User: The target is beta-hydroxyacyl-ACP dehydratase from unclassified Nitrospirota.

Target sequence: MAGPAREGAALRARFQFPPEFIGFQGHFPQKKILPGVCQIQLVLSMLEKETLKQIALKEVVLAKYFSPVFPDEEIVCVIGDIGNGAGEHVLKAAISKGAAKVAELKLKVVLAGGKKA

Starting minibinder: SHGTLRVHVTDENKPEYRAEIEAFFDREEAYFKDRPKVVAFLRELRAFARKLLSVPLKDVDFYF

All structures and binding outcomes discussed here are computed predictions, not measurements.

What does a first step of F41H, D61L and F64L do to the binder?

Advisor: The predicted effect is strongly negative. In the parent, the best design so far, Phe41 rests on target Ile22, Gly23 and Cys38, Phe64 meets target Val37, and Asp61 forms a salt bridge with target Lys64. The variant has no reliable placement. Losing both nonpolar surface and a charge pair could explain that.

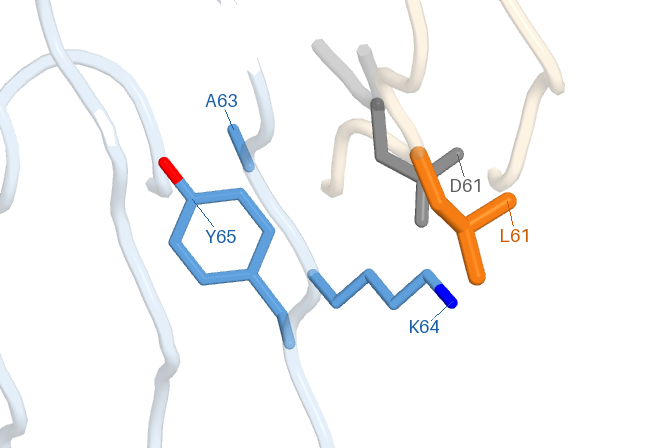
D61L beside target Ala63, Lys64 and Tyr65, with the old side chain gray, the new one orange and target residues blue. Dashes in these pictures mark polar contacts in a single prediction; the discussion ignores those that don't recur across predictions.

User: What about R35H, F48H and D61Y?

Advisor: These also have a strongly negative predicted effect, leaving the binding mode uncertain. The parent's Arg35 only grazes target Gln25, but Phe48 covers target Val37, Ile40, Gln41 and Leu44. A smaller, polar histidine probably suits that mostly hydrophobic patch poorly, though Asp61's charge disappears too.

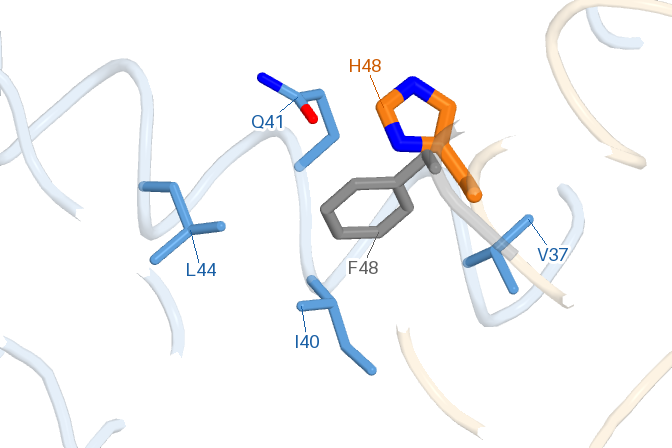
F48H with target Val37, Ile40, Gln41 and Leu44.

User: And D61Y, Y63M and F64W?

Advisor: The prediction is strongly negative, with no dependable complex. All three mutations sit in the binder's second strand, where Asp61 makes backbone hydrogen bonds with target Ala63, and Tyr63 with target Gly36 and Val37. The new side chains may keep that strand from seating.

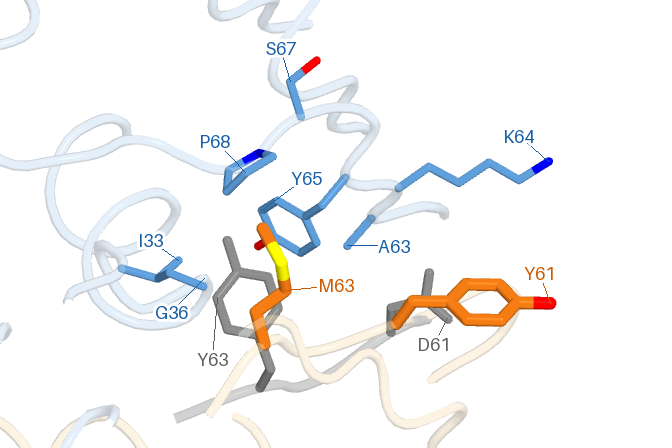
Y63M and D61Y near target Ile33, Gly36, Lys64 and Tyr65.

User: How do G3V and Y63L fare?

Advisor: Their predicted effect is negative. Leu63 only brushes target Gly36 and Val37, giving up the tyrosine's hydrogen bonds and packing, and binder Asp61 leaves target Tyr65. Val3 loses the glycine's faint contact with target Gly26, His27 and Phe28. Either mutation could be responsible.

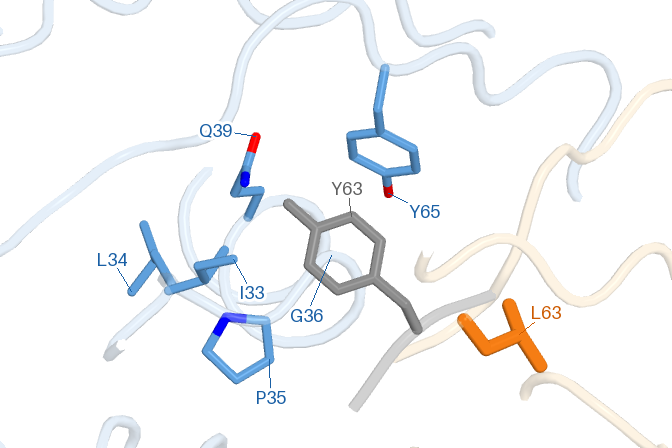
Y63L among target Leu34, Pro35, Gly36 and Tyr65.

User: What happens with H8M, L52V and F62V?

Advisor: A large negative effect is predicted, and the binder's position becomes unclear. Leu52, in its second helix, lies against target Ile40, which a shorter valine may not reach. Binder His8 and Phe62 hardly meet the target, though changing them could disturb the fold.

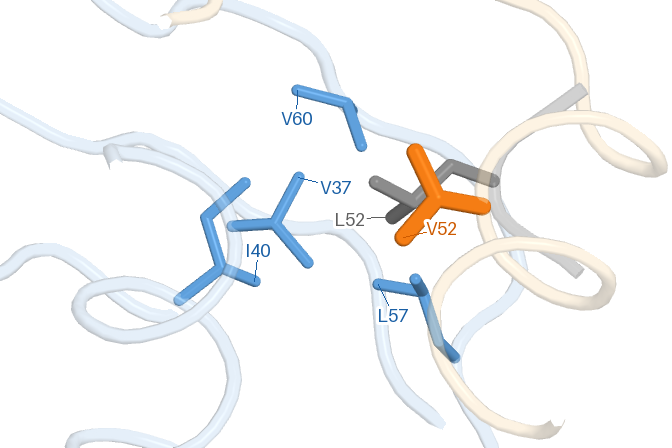
L52V with target Val37, Ile40, Leu57 and Val60.

User: What about V55I and L57E?

Advisor: This step is predicted to be negative. In the binder's loop, Ile55 still meets target Leu57, Lys58 and Glu59, and Glu57 still meets target Val60. With the partners unchanged, the cost may come from putting a charge against that nonpolar valine.

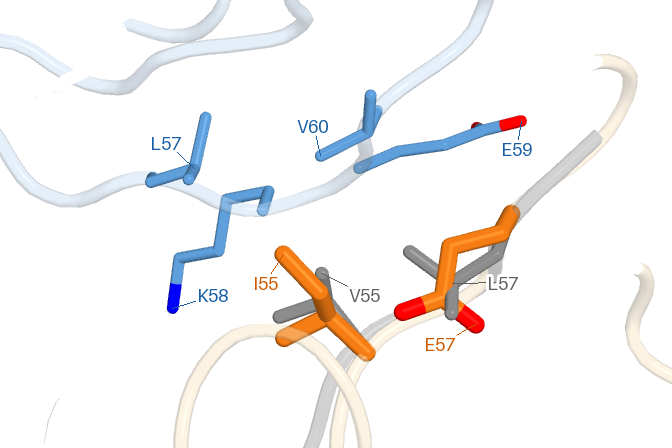
V55I and L57E along target Leu57, Lys58, Glu59 and Val60.

User: And E28L with V55T?

Advisor: The predicted effect is strongly negative, and no trustworthy arrangement emerges. Glu28, in the binder's first helix, only skims target Gly26. Threonine resembles Val55 in shape but adds a hydroxyl, perhaps unwelcome beside target Leu57. The two contributions cannot be separated.

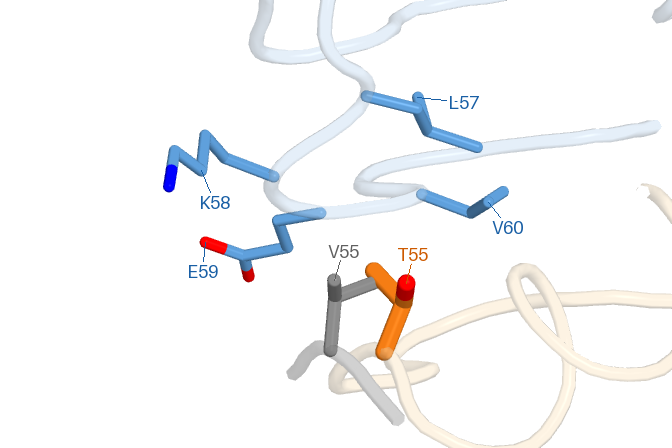
V55T beside target Leu57, Lys58, Glu59 and Val60.

User: What do V38L and V55D do?

Advisor: They come out strongly negative in the prediction, without a settled pose. Aspartate puts a negative charge where binder Val55 touches target Leu57 and Glu59, plausibly a poor match for both. The larger Leu38 might also crowd target Ile22, the partner of binder Val38.

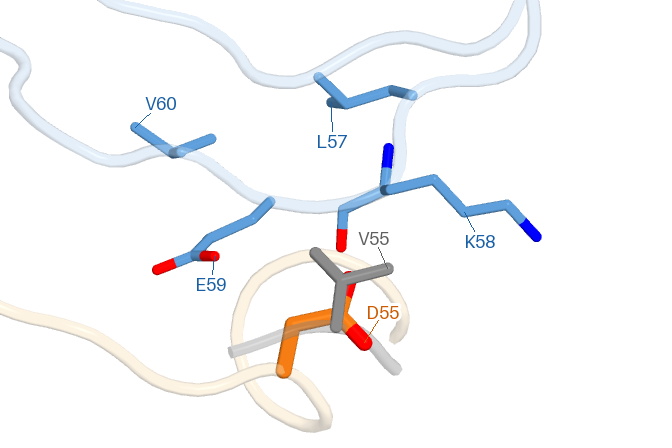
V55D beside target Leu57, Lys58, Glu59 and Val60.

User: How about P56D and D59L?

Advisor: Here the predicted effect is negative. Both positions keep their backbone hydrogen bonds, and Asp56 adds one to target Lys58, but it sits near the like charge of target Glu59. Leu59 trades a salt bridge with target Lys64 for packing against target Leu62. Poorer charge pairing is a plausible cause.

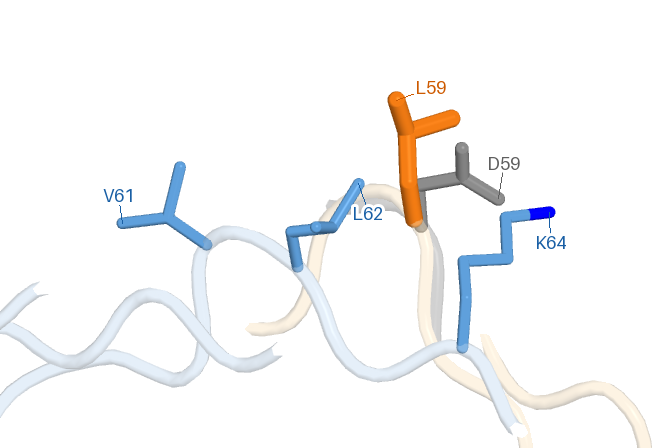
D59L with target Val61, Leu62 and Lys64.

User: And V55H with Y63I?

Advisor: The pair has a large negative predicted effect and cannot be placed with confidence. It alters both ends of the binder segment that hydrogen-bonds to the target's backbone. Histidine may fit Val55's site badly, or isoleucine may fail to replace Tyr63 against target Pro35 and Tyr65.

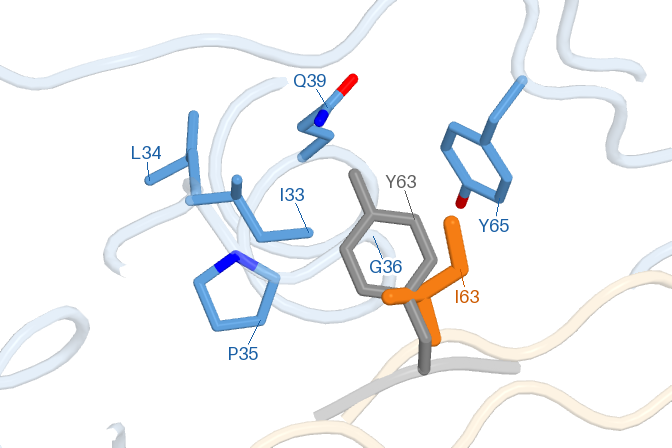
Y63I among target Leu34, Pro35, Gly36 and Tyr65.

User: What comes of H2S and D61E?

Advisor: The predicted effect is neutral, so the starting design remains the parent. Ser2 loses the histidine's contacts with target Gly26 and His27. Glu61 keeps the backbone bond to target Ala63 and exchanges the Lys64 salt bridge for packing there and a hydrogen bond to target Tyr65's backbone. The lost contacts seem dispensable or compensated.

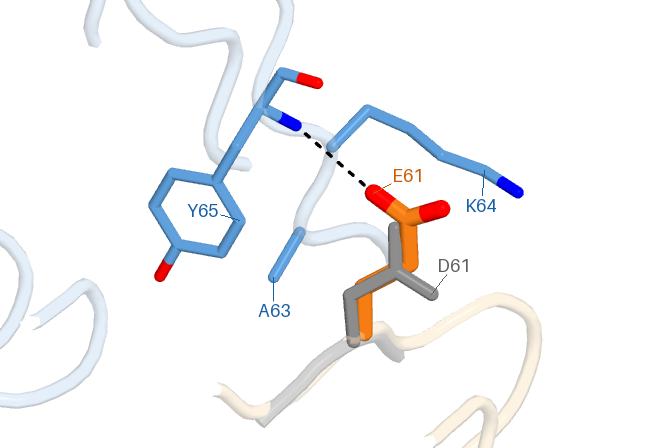
D61E with target Ala63, Lys64 and Tyr65.

User: What about G3A, Y17G and P56K?

Advisor: The predicted effect is strongly positive, and this design becomes the parent. Lys56 keeps the proline's backbone bond to target Val60 and its contact with target Glu59. The charges are complementary, although no salt bridge appears. Ala3 just brushes target Phe28, and position 17, in the first helix, has no lasting target contact before or after.

Elsewhere, binder His2, Thr4 and Asp59 gain packing with target Phe28, Ile33 and Leu62, respectively. Binder Phe41 leaves target Cys38, and Tyr63 loses its packing on target Gly36 and its backbone bond to target Val37. This suggests the binder settles differently, but no single mutation can take the credit.

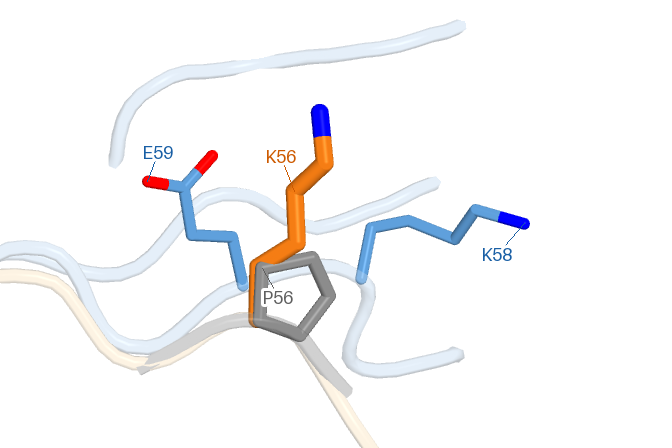
P56K next to target Lys58 and Glu59.

User: How do L45E and Y63L fare on that parent?

Advisor: Their predicted effect is positive, and both are carried forward. Glu45, in the second helix, lies against target Pro35 and Val37 as the leucine does. Leu63 keeps this parent's packing on target Ile33 and Tyr65 and its backbone bond to target Gly36, while binder Leu52 loses target Val37. These contacts do not explain the gain. Y63L is also part of a negative step with G3V, so its value may depend on its surroundings.

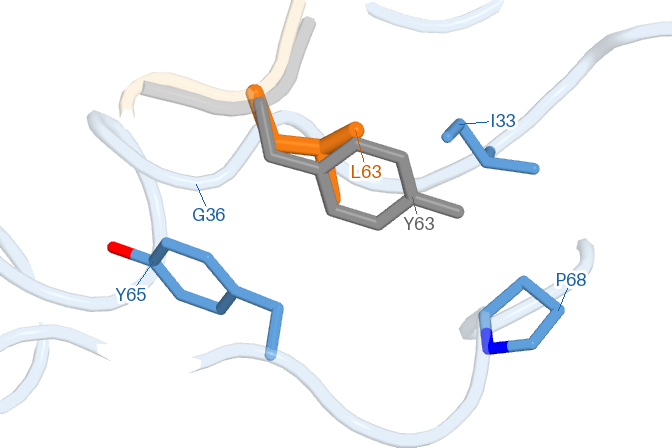
Y63L with target Ile33, Gly36, Tyr65 and Pro68.

User: And H8F with E45N?

Advisor: A strongly negative effect is predicted, with no reliable docking. The shorter asparagine may lose Glu45's reach to target Pro35 and Val37. Alternatively, phenylalanine may be disruptive in the binder's first strand, where His8 grazes target Lys64.

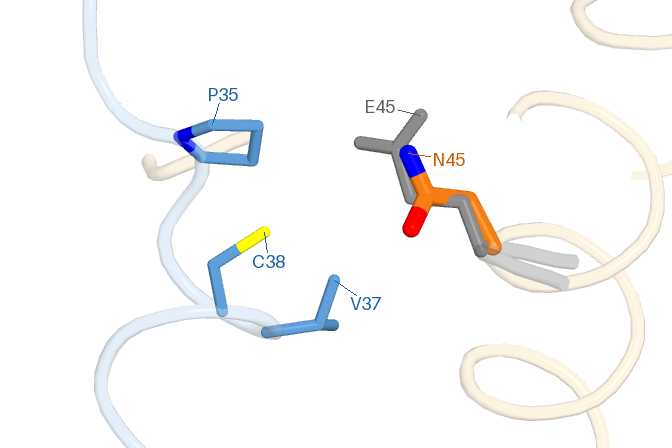
E45N, laid onto the parent's pose, near target Pro35, Val37 and Cys38.

User: What do H2N, P15A and F25L change?

Advisor: The prediction is neutral, and the parent stays. Asn2 meets target Phe28 just as histidine does, while binder positions 15 and 25 make no stable target contact either way. Binder Phe41 loses target Phe21 without an evident net cost.

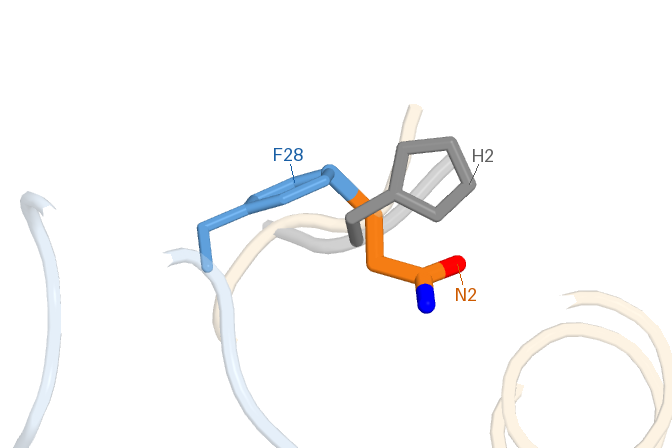
H2N against target Phe28.

User: What about V55K, K56H and K58Y?

Advisor: Together they have a negative predicted effect. Lys55 gains a hydrogen bond to target Leu57's backbone but stops touching target Glu59. His56 preserves the old contacts, and Tyr58 adds a hydrogen bond to that glutamate. However, binder Phe48, Leu52 and Asp59 lose target Leu44, Ile40 and Leu62, respectively, and the lost packing may outweigh the new bonds.

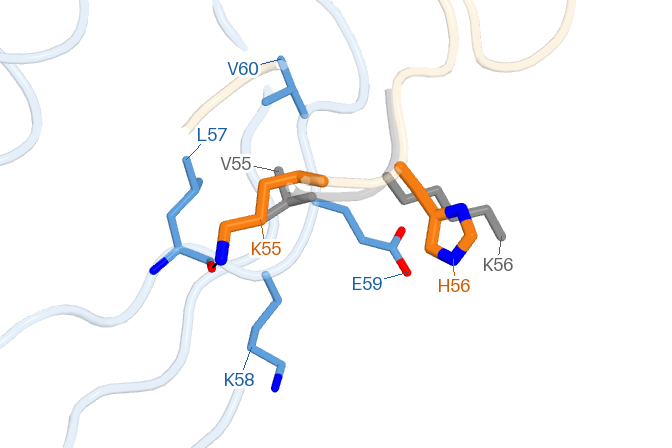
V55K and K56H along target Leu57, Lys58, Glu59 and Val60.

User: And K37R, V55I and K56D?

Advisor: The predicted effect is neutral, so none is kept. Arg37 packs more fully on target Ile22, Ile55 retains the valine's partners, and binder Tyr31 gains target Phe28. These may offset binder Leu52 leaving target Ile40 and Asp56 sitting near the like-charged target Glu59. Asp56 keeps the backbone bond to target Val60, and a positive charge at binder position 56 appears not to be essential.

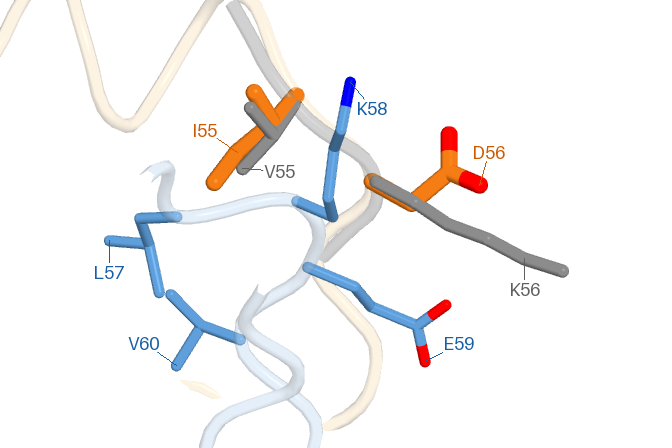
V55I and K56D along target Leu57, Lys58, Glu59 and Val60.

User: Which design is best overall?

Advisor: The one carrying G3A, Y17G, L45E, P56K and Y63L. Their combined predicted effect relative to the start is strongly positive, and the interface is modelled with confidence.

Final sequence: SHATLRVHVTDENKPEGRAEIEAFFDREEAYFKDRPKVVAFLREERAFARKLLSVKLKDVDFLF

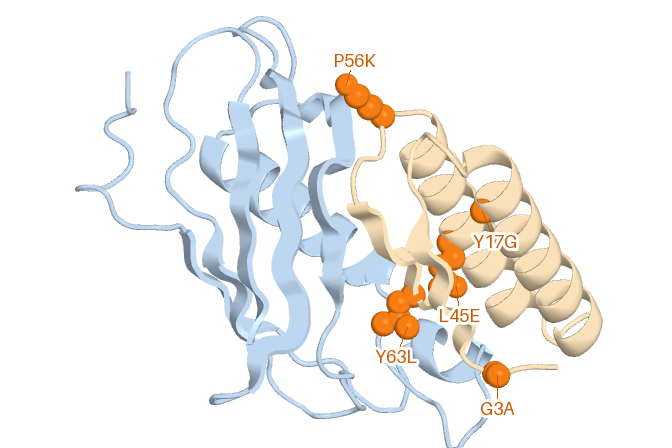
The final complex, with the target pale blue, the binder pale orange and side chains that differ from the start as orange spheres.

User: What does this target want from a binder?

Advisor: The predictions favor a loop and strand that pair with the target's backbone: binder Lys56 and Lys58 with target Val60, Asp59 with target Val61 and Ala63, Asp61 with target Ala63, and Leu63 with target Gly36. Acidic side chains at binder positions 59 and 61 suit target Lys64, while leucine or tyrosine at 63 can cover target Ile33 and Tyr65.

They also favor hydrophobic packing from the second helix, with Phe41 on target Phe21, Ile22 and Gly23, Phe48 on the patch around target Val37 and Leu44, and Leu52 on target Ile40. Glutamate or leucine at binder position 45 reaches target Pro35 and Val37, and valine or perhaps isoleucine suits position 55. Binder positions 2 and 56 appear more tolerant.

Since every step combines mutations, the warnings are inferences. In the binder, the predictions argue against histidine at 41 or 48, shorter side chains at 45 or 52, polar or charged residues at 55, glutamate at 57, and hydrophobic or aromatic replacements for the acids at 59 and 61.